# Shaping a minibinder against an archaeal nucleotidyltransferase

The target, a nucleotidyltransferase family protein from Nitrososphaerota: MTQALILAGGRGERLRPITDYVPKPLVPLDNIPLLEWQLRYLQQFDIYDVVICAGYKTELIQNFLNRGRYSQVNISVESEPLGTGGAIKNAANYIHDEFYVLNGDIITDIDINLIKHNHVASVPLRTQFGTLNIKGDSIVEFNEKQIIKDRWINAGIYHFGTDVLKDLPIKGDIERTLFPVWAQKGKLKVAKFPNAKWYSIDSFKDLHKCSSHVRDIITPKSPY

The starting binder, 83 residues long: DDDEEILLIFKRFPSFFPVWKDMISSKKLKELVKDIMEKLKDISKEKIKDFFSREELEEMLDIAKFAGDEEIIEFIEEVIEEM

Folding the sequences together gives this model.
């Protein structure tokens, strides 16, 4: 069975004062905790073997999992901030074979099955402004679209085997450690999703924007 | 801006309360409510009236009563009366 790790470390500073009392994974998005949306996303793909990487108010996360019928979901506890790379390495004892990694702040309709071994999911770069095509001092085109299809960002979903664990730092972000090294060696591939809906939840503005769309993005499986 | 970010907290916060009521202690939940509601007092009543419906303000009033913050209760009641 393919496993997934949800990277839920950090204190959610941009959601203070709420995150002084409640860890970011338990902040609701349209009446459902952010973490539960991600668990429902994974369930759409029959992924039930999940490990939550967390270090802040983990007792509250565990209580949520027990009450929400997610008692089989494990928490890999970080006793200090380890970064995204360190968090995965710290969870090594839970990992059996191939696994996905999901950043704990994303909401998306990306089909996770299309993310192959050693691939990083990617979506187009979105700008808040239209762009210009220029030639010398001349403007040759005004582009009103906020999506730049030829520029790709890290969508926060990865697919790895256990061989990644050797190259991960004990402490540090995967984006600043392993990813640049593997990219230089040609070991890191991209899965492109030009039409995916994708949100990164960092602020109350993000919560507000995503709340009106999340039920169109993540369709929970019918209990029947 | 700073006022909009604070107002967005309160736009979402009533929906957070039922989710958290079973997860954190009543004491901590009251502390959370008091900390968040204190920020509302720094925003002009005109901005609050423009941003929220009466129904939304009445929900916020119920939450303020749960926390027992008399100063915030009076503030919200004054805003509702001016609508």
């Amino acid at each position: 069975m393919t496993q997934a790790l949800i990277l839920a470390g950090g204190r959610g500073e941009r959601l203070r004062p709420i995150t002084d009392y409640v860890p970011k994974p338990l902040v609701p998005l349209d009446n459902i905790p952010l973490l539960e949306w991600q668990l429902r996303y994974l369930q759409q793909f029959d992924i039930y073997d999940v490990v939550i990487c967390a270090g802040y108010k983990t007792e509250l996360i565990q209580n949520f999992l027990n009450r929400g019928r997610y008692s089989q979901v494990n928490i890999s506890v970080e006793s200090e901030p380890l970064g995204t790379g360190g968090a995965i390495k710290n969870a090594a004892n839970y990992i059996h074979d191939e696994f996905y990694v999901l950043n704990g702040d994303i909401i998306t309709d990306i089909d996770i099955n299309l993310i192959k071994h050693n691939h990083v999911a990617s979506v187009p770069l979105r700008t808040q402004f239209g762009t210009l095509n220029i030639k010398g001092d001349s403007i040759v085109e005004f582009n009103e679209k906020q999506i730049i299809k030829d520029r790709w960002i890290n969508a926060g979903i990865y697919h790895f085997g256990t061989d990644v664990l050797k190259d991960l730092p004990i402490k540090g972000d995967i984006e600043r450690t392993l990813f640049p090294v593997w990219a230089q060696k040609g070991k890191l591939k991209v899965a492109k999703f030009p039409n995916a809906k994708w949100y990164s939840i960092d602020s109350f503005k993000d919560l507000h924007k995503c709340s009106s769309h999340v039920r169109d993005i993540i369709t929970p499986k019918s209990p029947y | 801006d700073d006022d909009e970010e604070i107002l967005l907290i309160f736009k979402r916060f009533p929906s957070f309360f039922p989710v958290w009521k079973d997860m954190i202690s009543s004491k901590k939940l009251k502390e959370l409510v008091k900390d968040i509601m204190e920020k509302l007092k720094d925003i002009s009543k005109e901005k609050i009236k423009d941003f929220f419906s009466r129904e939304e303000l009445e929900e916020m009033l119920d939450i303020a009563k749960f926390a027992g913050d008399e100063e915030i209760i009076e503030f919200i009641e004054e805003v509702i009366e001016e609508m």

The site on the target combined a largely nonpolar stretch, running from P17 and I18 through Y21 and V22 to P28 and P33, with a helix bearing F204, K205 and H208. The binder's first helix spanned both regions, while its second lay against target P17, I18 and Y21. Every structure and outcome described here was computed, and none was measured in an experiment. Each variant was built on the best design so far, called the template, and compared with it.

## Helix 1 and the loop that follows it

The mutation I24→M ranked worse than the starting design. Binder I24, in the loop after helix 1, had rested against target L60, whereas methionine only grazed target V22. Binder F16, W20 and E31 also lost contact with target I18, V27 and Y21, respectively. The longer, more flexible chain may have seated this loop less well, and the template was left unchanged.

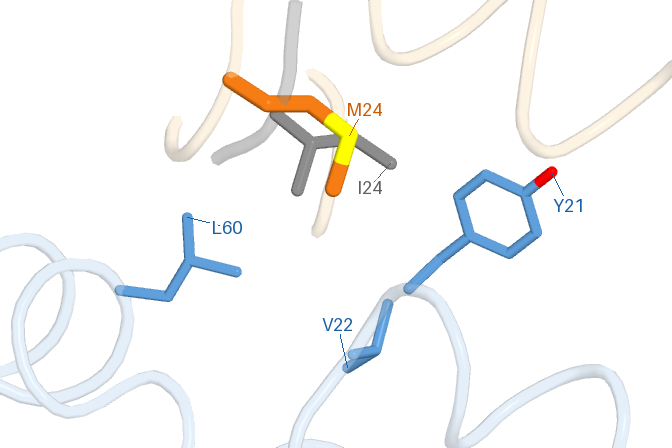
Binder I24→M near target Y21, V22 and L60, with the old side chain gray, the new one orange and the target's residues blue. Only one of the repeated predictions is pictured each time, with dashes for its possible hydrogen bonds; some don't hold up in repeat predictions, and the text doesn't count them.

R12→N, in helix 1, left the ranking essentially unchanged. Arginine had packed against target H208 and hydrogen-bonded to S211, while the shorter asparagine merely brushed F204, L207 and H208. Elsewhere, binder S15 gained a hydrogen bond to the backbone of target N31, and binder L32 left target I18. The arginine's contacts appeared replaceable, but without a gain the mutation was not kept.

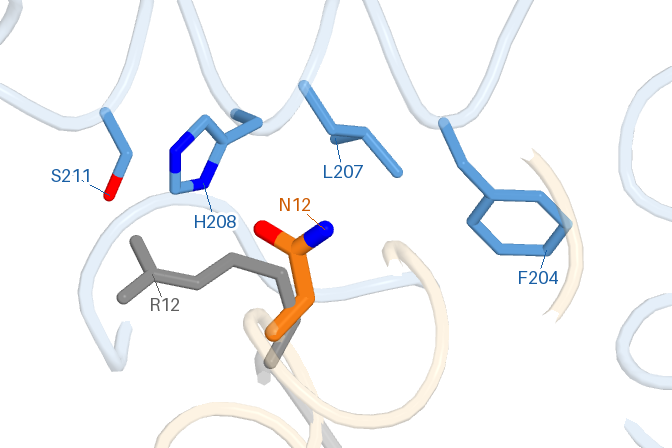
Binder R12→N beside target F204, L207, H208 and S211.

I24→T was strongly disfavored by the calculation. Threonine gave up the contact with target L60 and found no steady partner, and binder W20 separated from target V27. Threonine branches like isoleucine but is smaller and more polar, so this loop position probably needed more nonpolar bulk. I24 stayed.

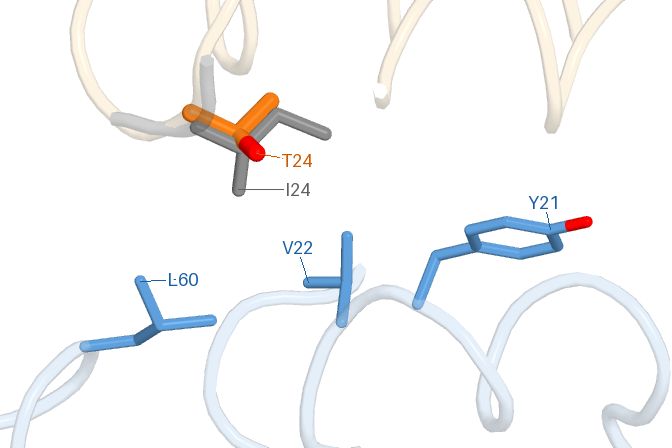
Binder I24→T with target Y21, V22 and L60.

F16→Q was predicted to stabilize the complex greatly. From helix 1, the phenylalanine had covered target I18, V27 and P28; glutamine retained only P28. Binder V19 lost its packing on target P28 and P33, and binder W20 its hydrogen bond to the backbone of target L26. Near the start of the helix, however, binder E4 formed a salt bridge with target K205, and binder E5 hydrogen-bonded to that lysine's backbone. A plausible reading is that removing the rigid ring let the helix settle against K205. This variant became the template.

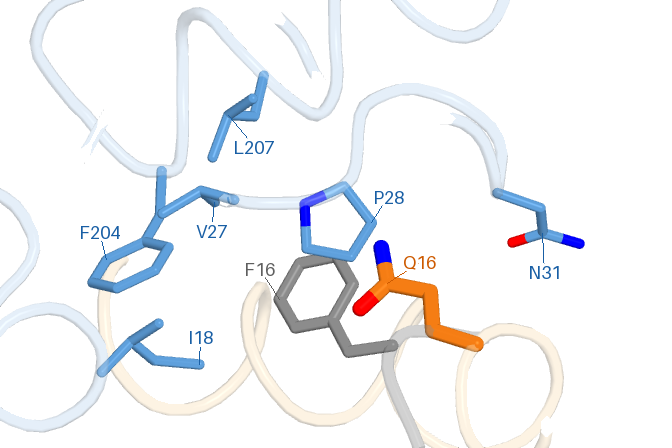
Binder F16→Q among target I18, V27, P28, N31, F204 and L207.

## Around target F204, H208 and P28

I9→V ranked worse than the new template and was discarded. Both side chains packed from helix 1 against target F204, so the contacts did not explain the difference. Valine is one carbon smaller and may have covered the aromatic ring less completely.

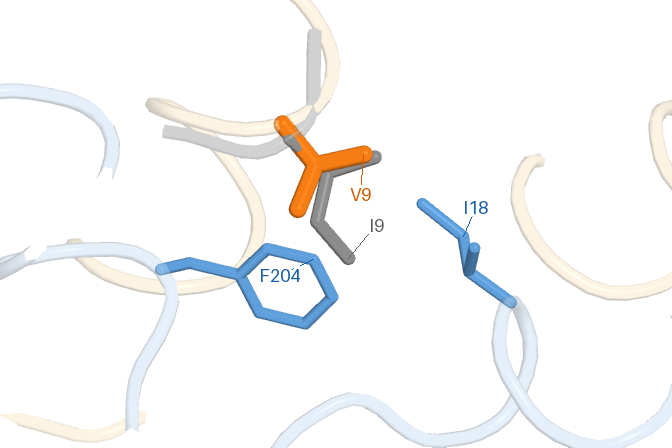
Binder I9→V next to target I18 and F204.

The double mutation L8→F/I36→Y was predicted to destabilize the complex severely. In helix 1, leucine had touched target F204, K205 and H208, but phenylalanine kept only H208. In helix 2, tyrosine extended the reach of position 36 from target P17 to I18 and F204. Meanwhile, the salt bridge from binder E4 and the hydrogen bond from binder E5 to target K205 both disappeared. The added bulk may have displaced the start of helix 1, although neither mutation could be blamed individually. Both were dropped.

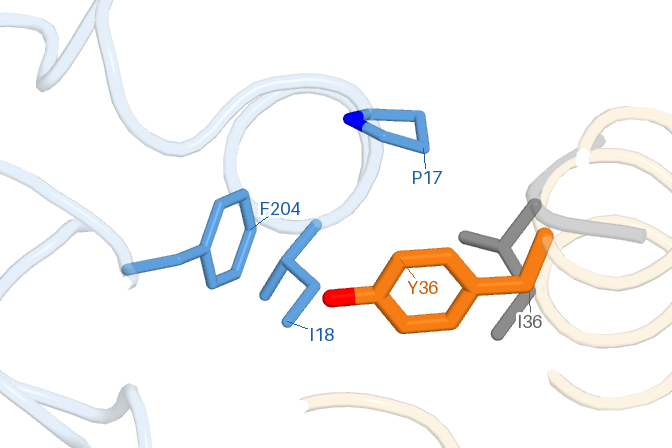
Binder I36→Y, from the double mutation, with target P17, I18 and F204.

Q16→Y ranked far worse, so glutamine remained. Tyrosine added target I18 to the existing P28 contact, and binder V19 and W20 recovered the interactions they had lost with F16→Q. In exchange, binder E4 lost its salt bridge to target K205, and binder E5 no longer packed on target F204. Phenylalanine and tyrosine thus behaved alike, suggesting that a ring at position 16 gained local packing at the expense of the helix's first turns.

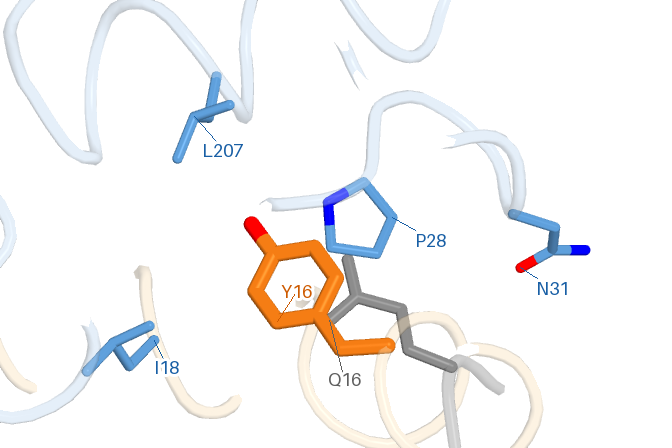
Binder Q16→Y near target I18, P28, N31 and L207.

The calculation disfavored L8→W/D22→E, a pair of mutations in helix 1. Tryptophan packed against and hydrogen-bonded to target H208 but surrendered leucine's contacts with F204 and K205. At binder position 22, the backbone hydrogen bond to target R67 survived, but the longer glutamate did not reproduce aspartate's salt bridge to it. Binder E4 again parted from target K205, and binder E5 lost its hydrogen bond to the F204 backbone. Either mutation could have been responsible, and neither was retained.

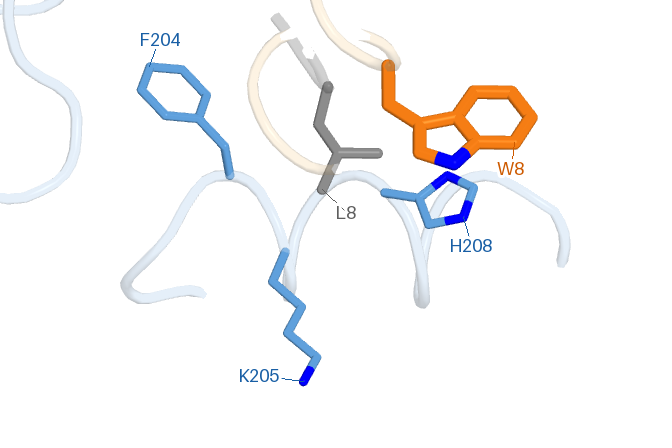
Binder L8→W, from the double mutation, beside target F204, K205 and H208.

W20→I was favored by the calculation. The tryptophan, late in helix 1, had spread across target I18, V22 and P28, whereas isoleucine touched only P28. Binder Q16 now hydrogen-bonded to the backbone of target P28, and binder R12 packed against target H208 and S211, although binder E5 and S15 lost hydrogen bonds to target K205 and N31. As at position 16, a smaller residue may have allowed the helix to fit this surface better. The template now carried both Q16 and I20.

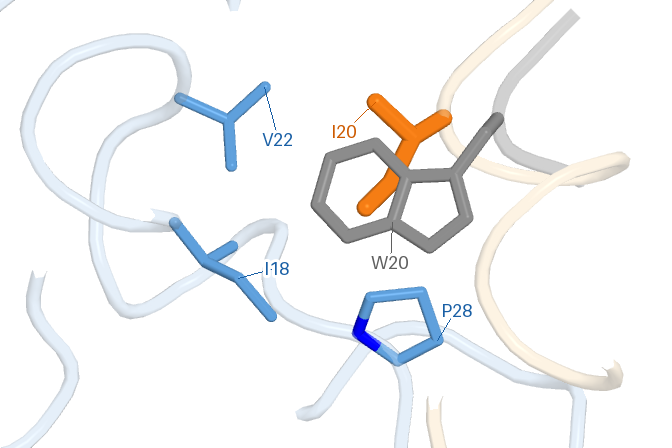
Binder W20→I with target I18, V22 and P28.

L8→Y made no appreciable difference to the ranking. Tyrosine preserved leucine's contacts with target K205 and H208 and also reached F204. Binder K11, R12 and F13 gained packing on target H208, L207 and I18, respectively, while binder E5 left target F204 and R12 left S211. An aromatic residue was therefore tolerated at position 8, at least on this template, which cautioned against blaming the earlier double mutations on that position alone. Leucine was kept.

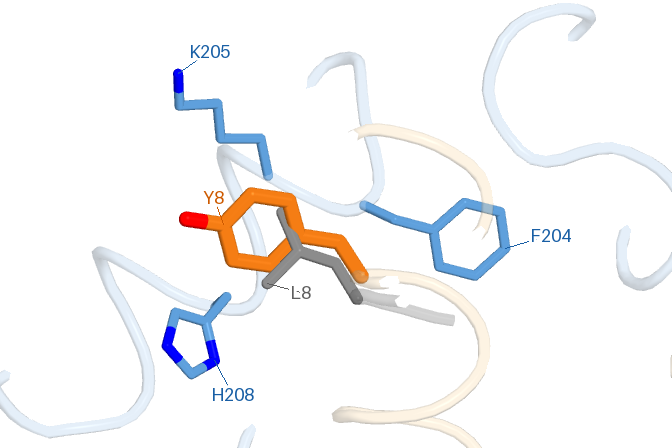
Binder L8→Y against target F204, K205 and H208.

Together, D1→M/I9→M were predicted to stabilize the complex. The binder's N-terminal aspartate had had no steady partner, but methionine there packed on target F204. M9 maintained its position's F204 contact and also reached target P17, which binder K39 no longer touched. Binder E5 regained its hydrogen bond to the backbone of target K205. Long, flexible nonpolar chains are well suited to wrapping an aromatic ring, and the result was consistent with the poorer showing of valine at position 9. The credit could not be divided between the mutations, and both entered the template.

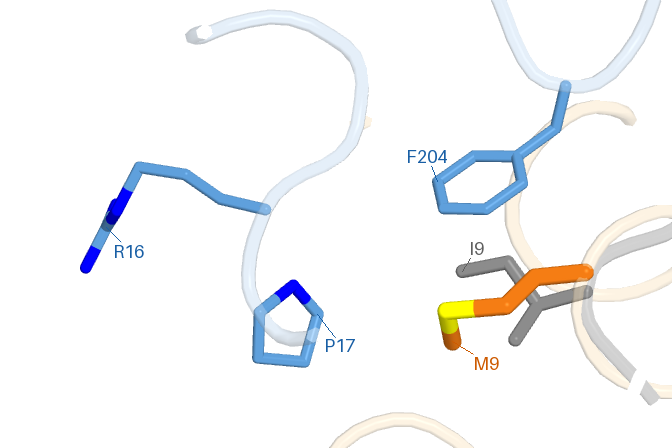
Binder I9→M, from the double mutation, near target R16, P17 and F204.

R12→F was neutral in the calculation. Arginine had packed on and hydrogen-bonded to target H208; phenylalanine instead lay among target I18, V27, P28, F204 and L207. Binder Q16 switched its hydrogen bond from the backbone of target P28 to that of N31. Binder E5 gained a salt bridge to target R14 but lost its F204 packing and its hydrogen bond to K205. These exchanges may have canceled out, and arginine remained.

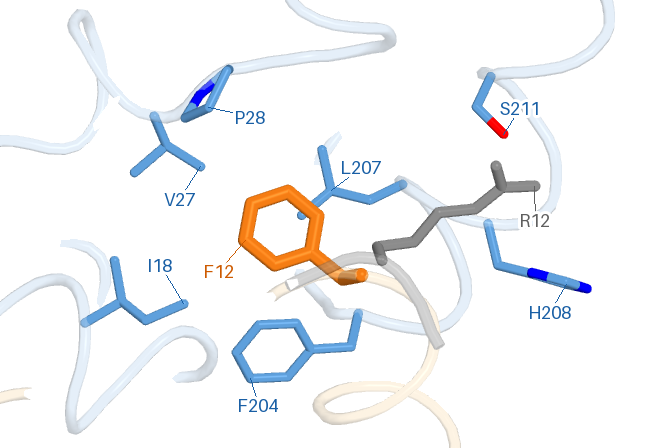
Binder R12→F amid target I18, V27, P28, F204, L207, H208 and S211.

## The loop and helix 2, along target P17 to V22

I24→L ranked level with the template and was not adopted. By this stage, the isoleucine only lightly touched target Y21, V22 and L60. Leucine packed more fully against Y21 and V22, while binder M23 lost contact with target P33. Considered alongside methionine and threonine, which were tested on the starting design, this suggested that the loop suited a branched, nonpolar side chain of isoleucine's size.

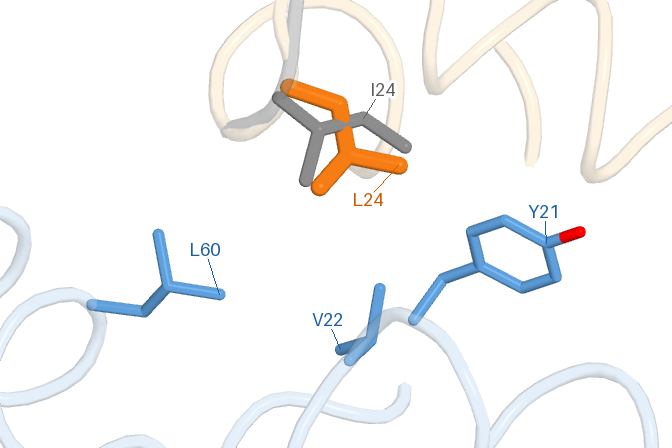
Binder I24→L beside target Y21, V22 and L60.

I36→V/A67→G was neither favored nor disfavored. Valine in helix 2 held on to target P17 but no longer reached I18, which gained a contact from binder F13, perhaps in compensation. Binder position 67, in helix 4, had no steady contact with the target as either alanine or glycine. The template stayed as it was.

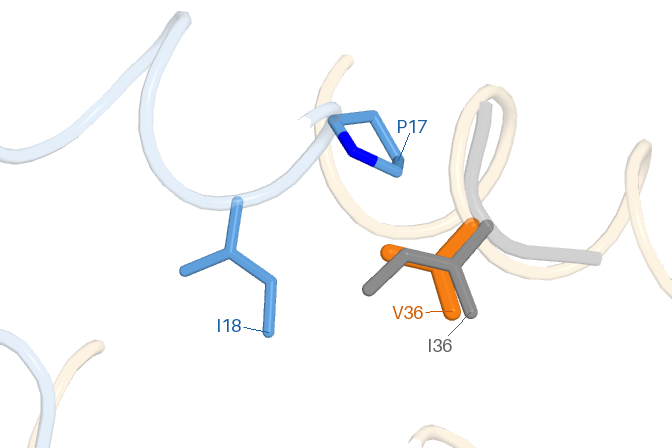
Binder I36→V, from the double mutation, with target P17 and I18.

E5→A/L32→I was predicted to destabilize the complex. Glutamate in helix 1 had packed on target F204 and hydrogen-bonded to the backbone of F204 and K205; alanine, with no polar side chain, made only slight contact with F204. In helix 2, isoleucine retained leucine's contact with target Y21 but lost I18. Either loss could have accounted for the outcome, and both mutations were rejected.

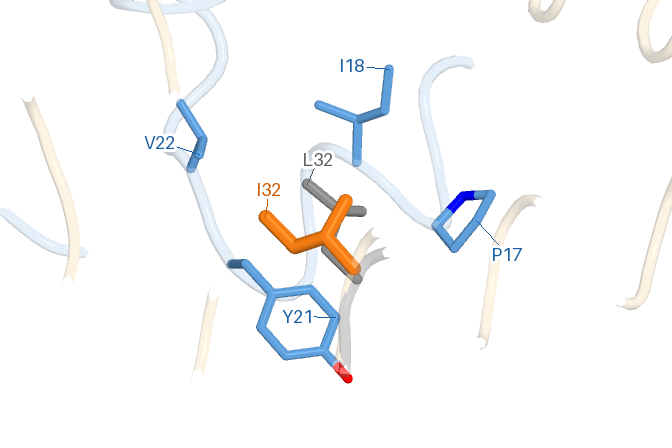
Binder L32→I, from the double mutation, near target P17, I18, Y21 and V22.

## The assembled interface

The best design carried D1→M/I9→M/F16→Q/W20→I. It ranked far better than the starting binder, and its interface was predicted with confidence.

Its sequence: MDDEEILLMFKRFPSQFPVIKDMISSKKLKELVKDIMEKLKDISKEKIKDFFSREELEEMLDIAKFAGDEEIIEFIEEVIEEM

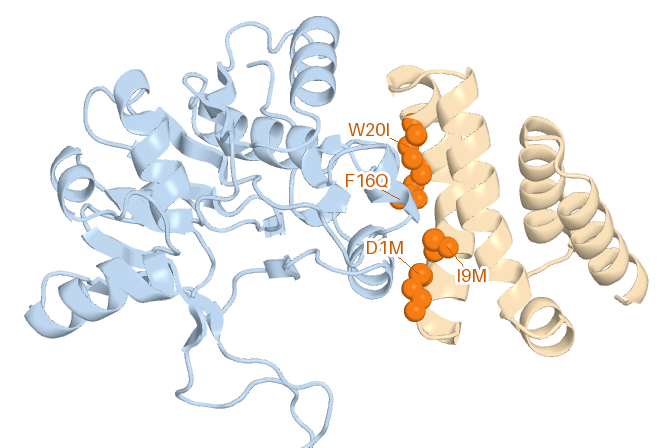
The whole final complex, with the target pale blue, the binder pale orange and the side chains that differ from the start shown as orange spheres.

The predictions favored a binder that surrounded target F204 with nonpolar side chains, here M1, L8 and M9, and placed acidic ones nearby: E4 for a salt bridge to target K205, and E5 for hydrogen bonds to the F204 and K205 backbone. Over target P28, they favored glutamine at binder position 16 and isoleucine at 20 in place of aromatic rings. Binder position 24 did best with isoleucine or leucine, whereas position 12 accepted arginine, asparagine or phenylalanine. Helix 2 completed the modelled interface, with binder L32 and I36 covering target I18 and binder D35 hydrogen-bonding to target Y21.

The calculations argued against a ring at binder position 16, valine at 9, and threonine or methionine at 24. More tentatively, because these mutations came in pairs, they discouraged enlarging positions 8 and 36 together or removing the glutamate at 5. Broader packing by a single side chain was not enough: the predictions favored residues that let helix 1 meet both target P28 and the surface around F204 and K205.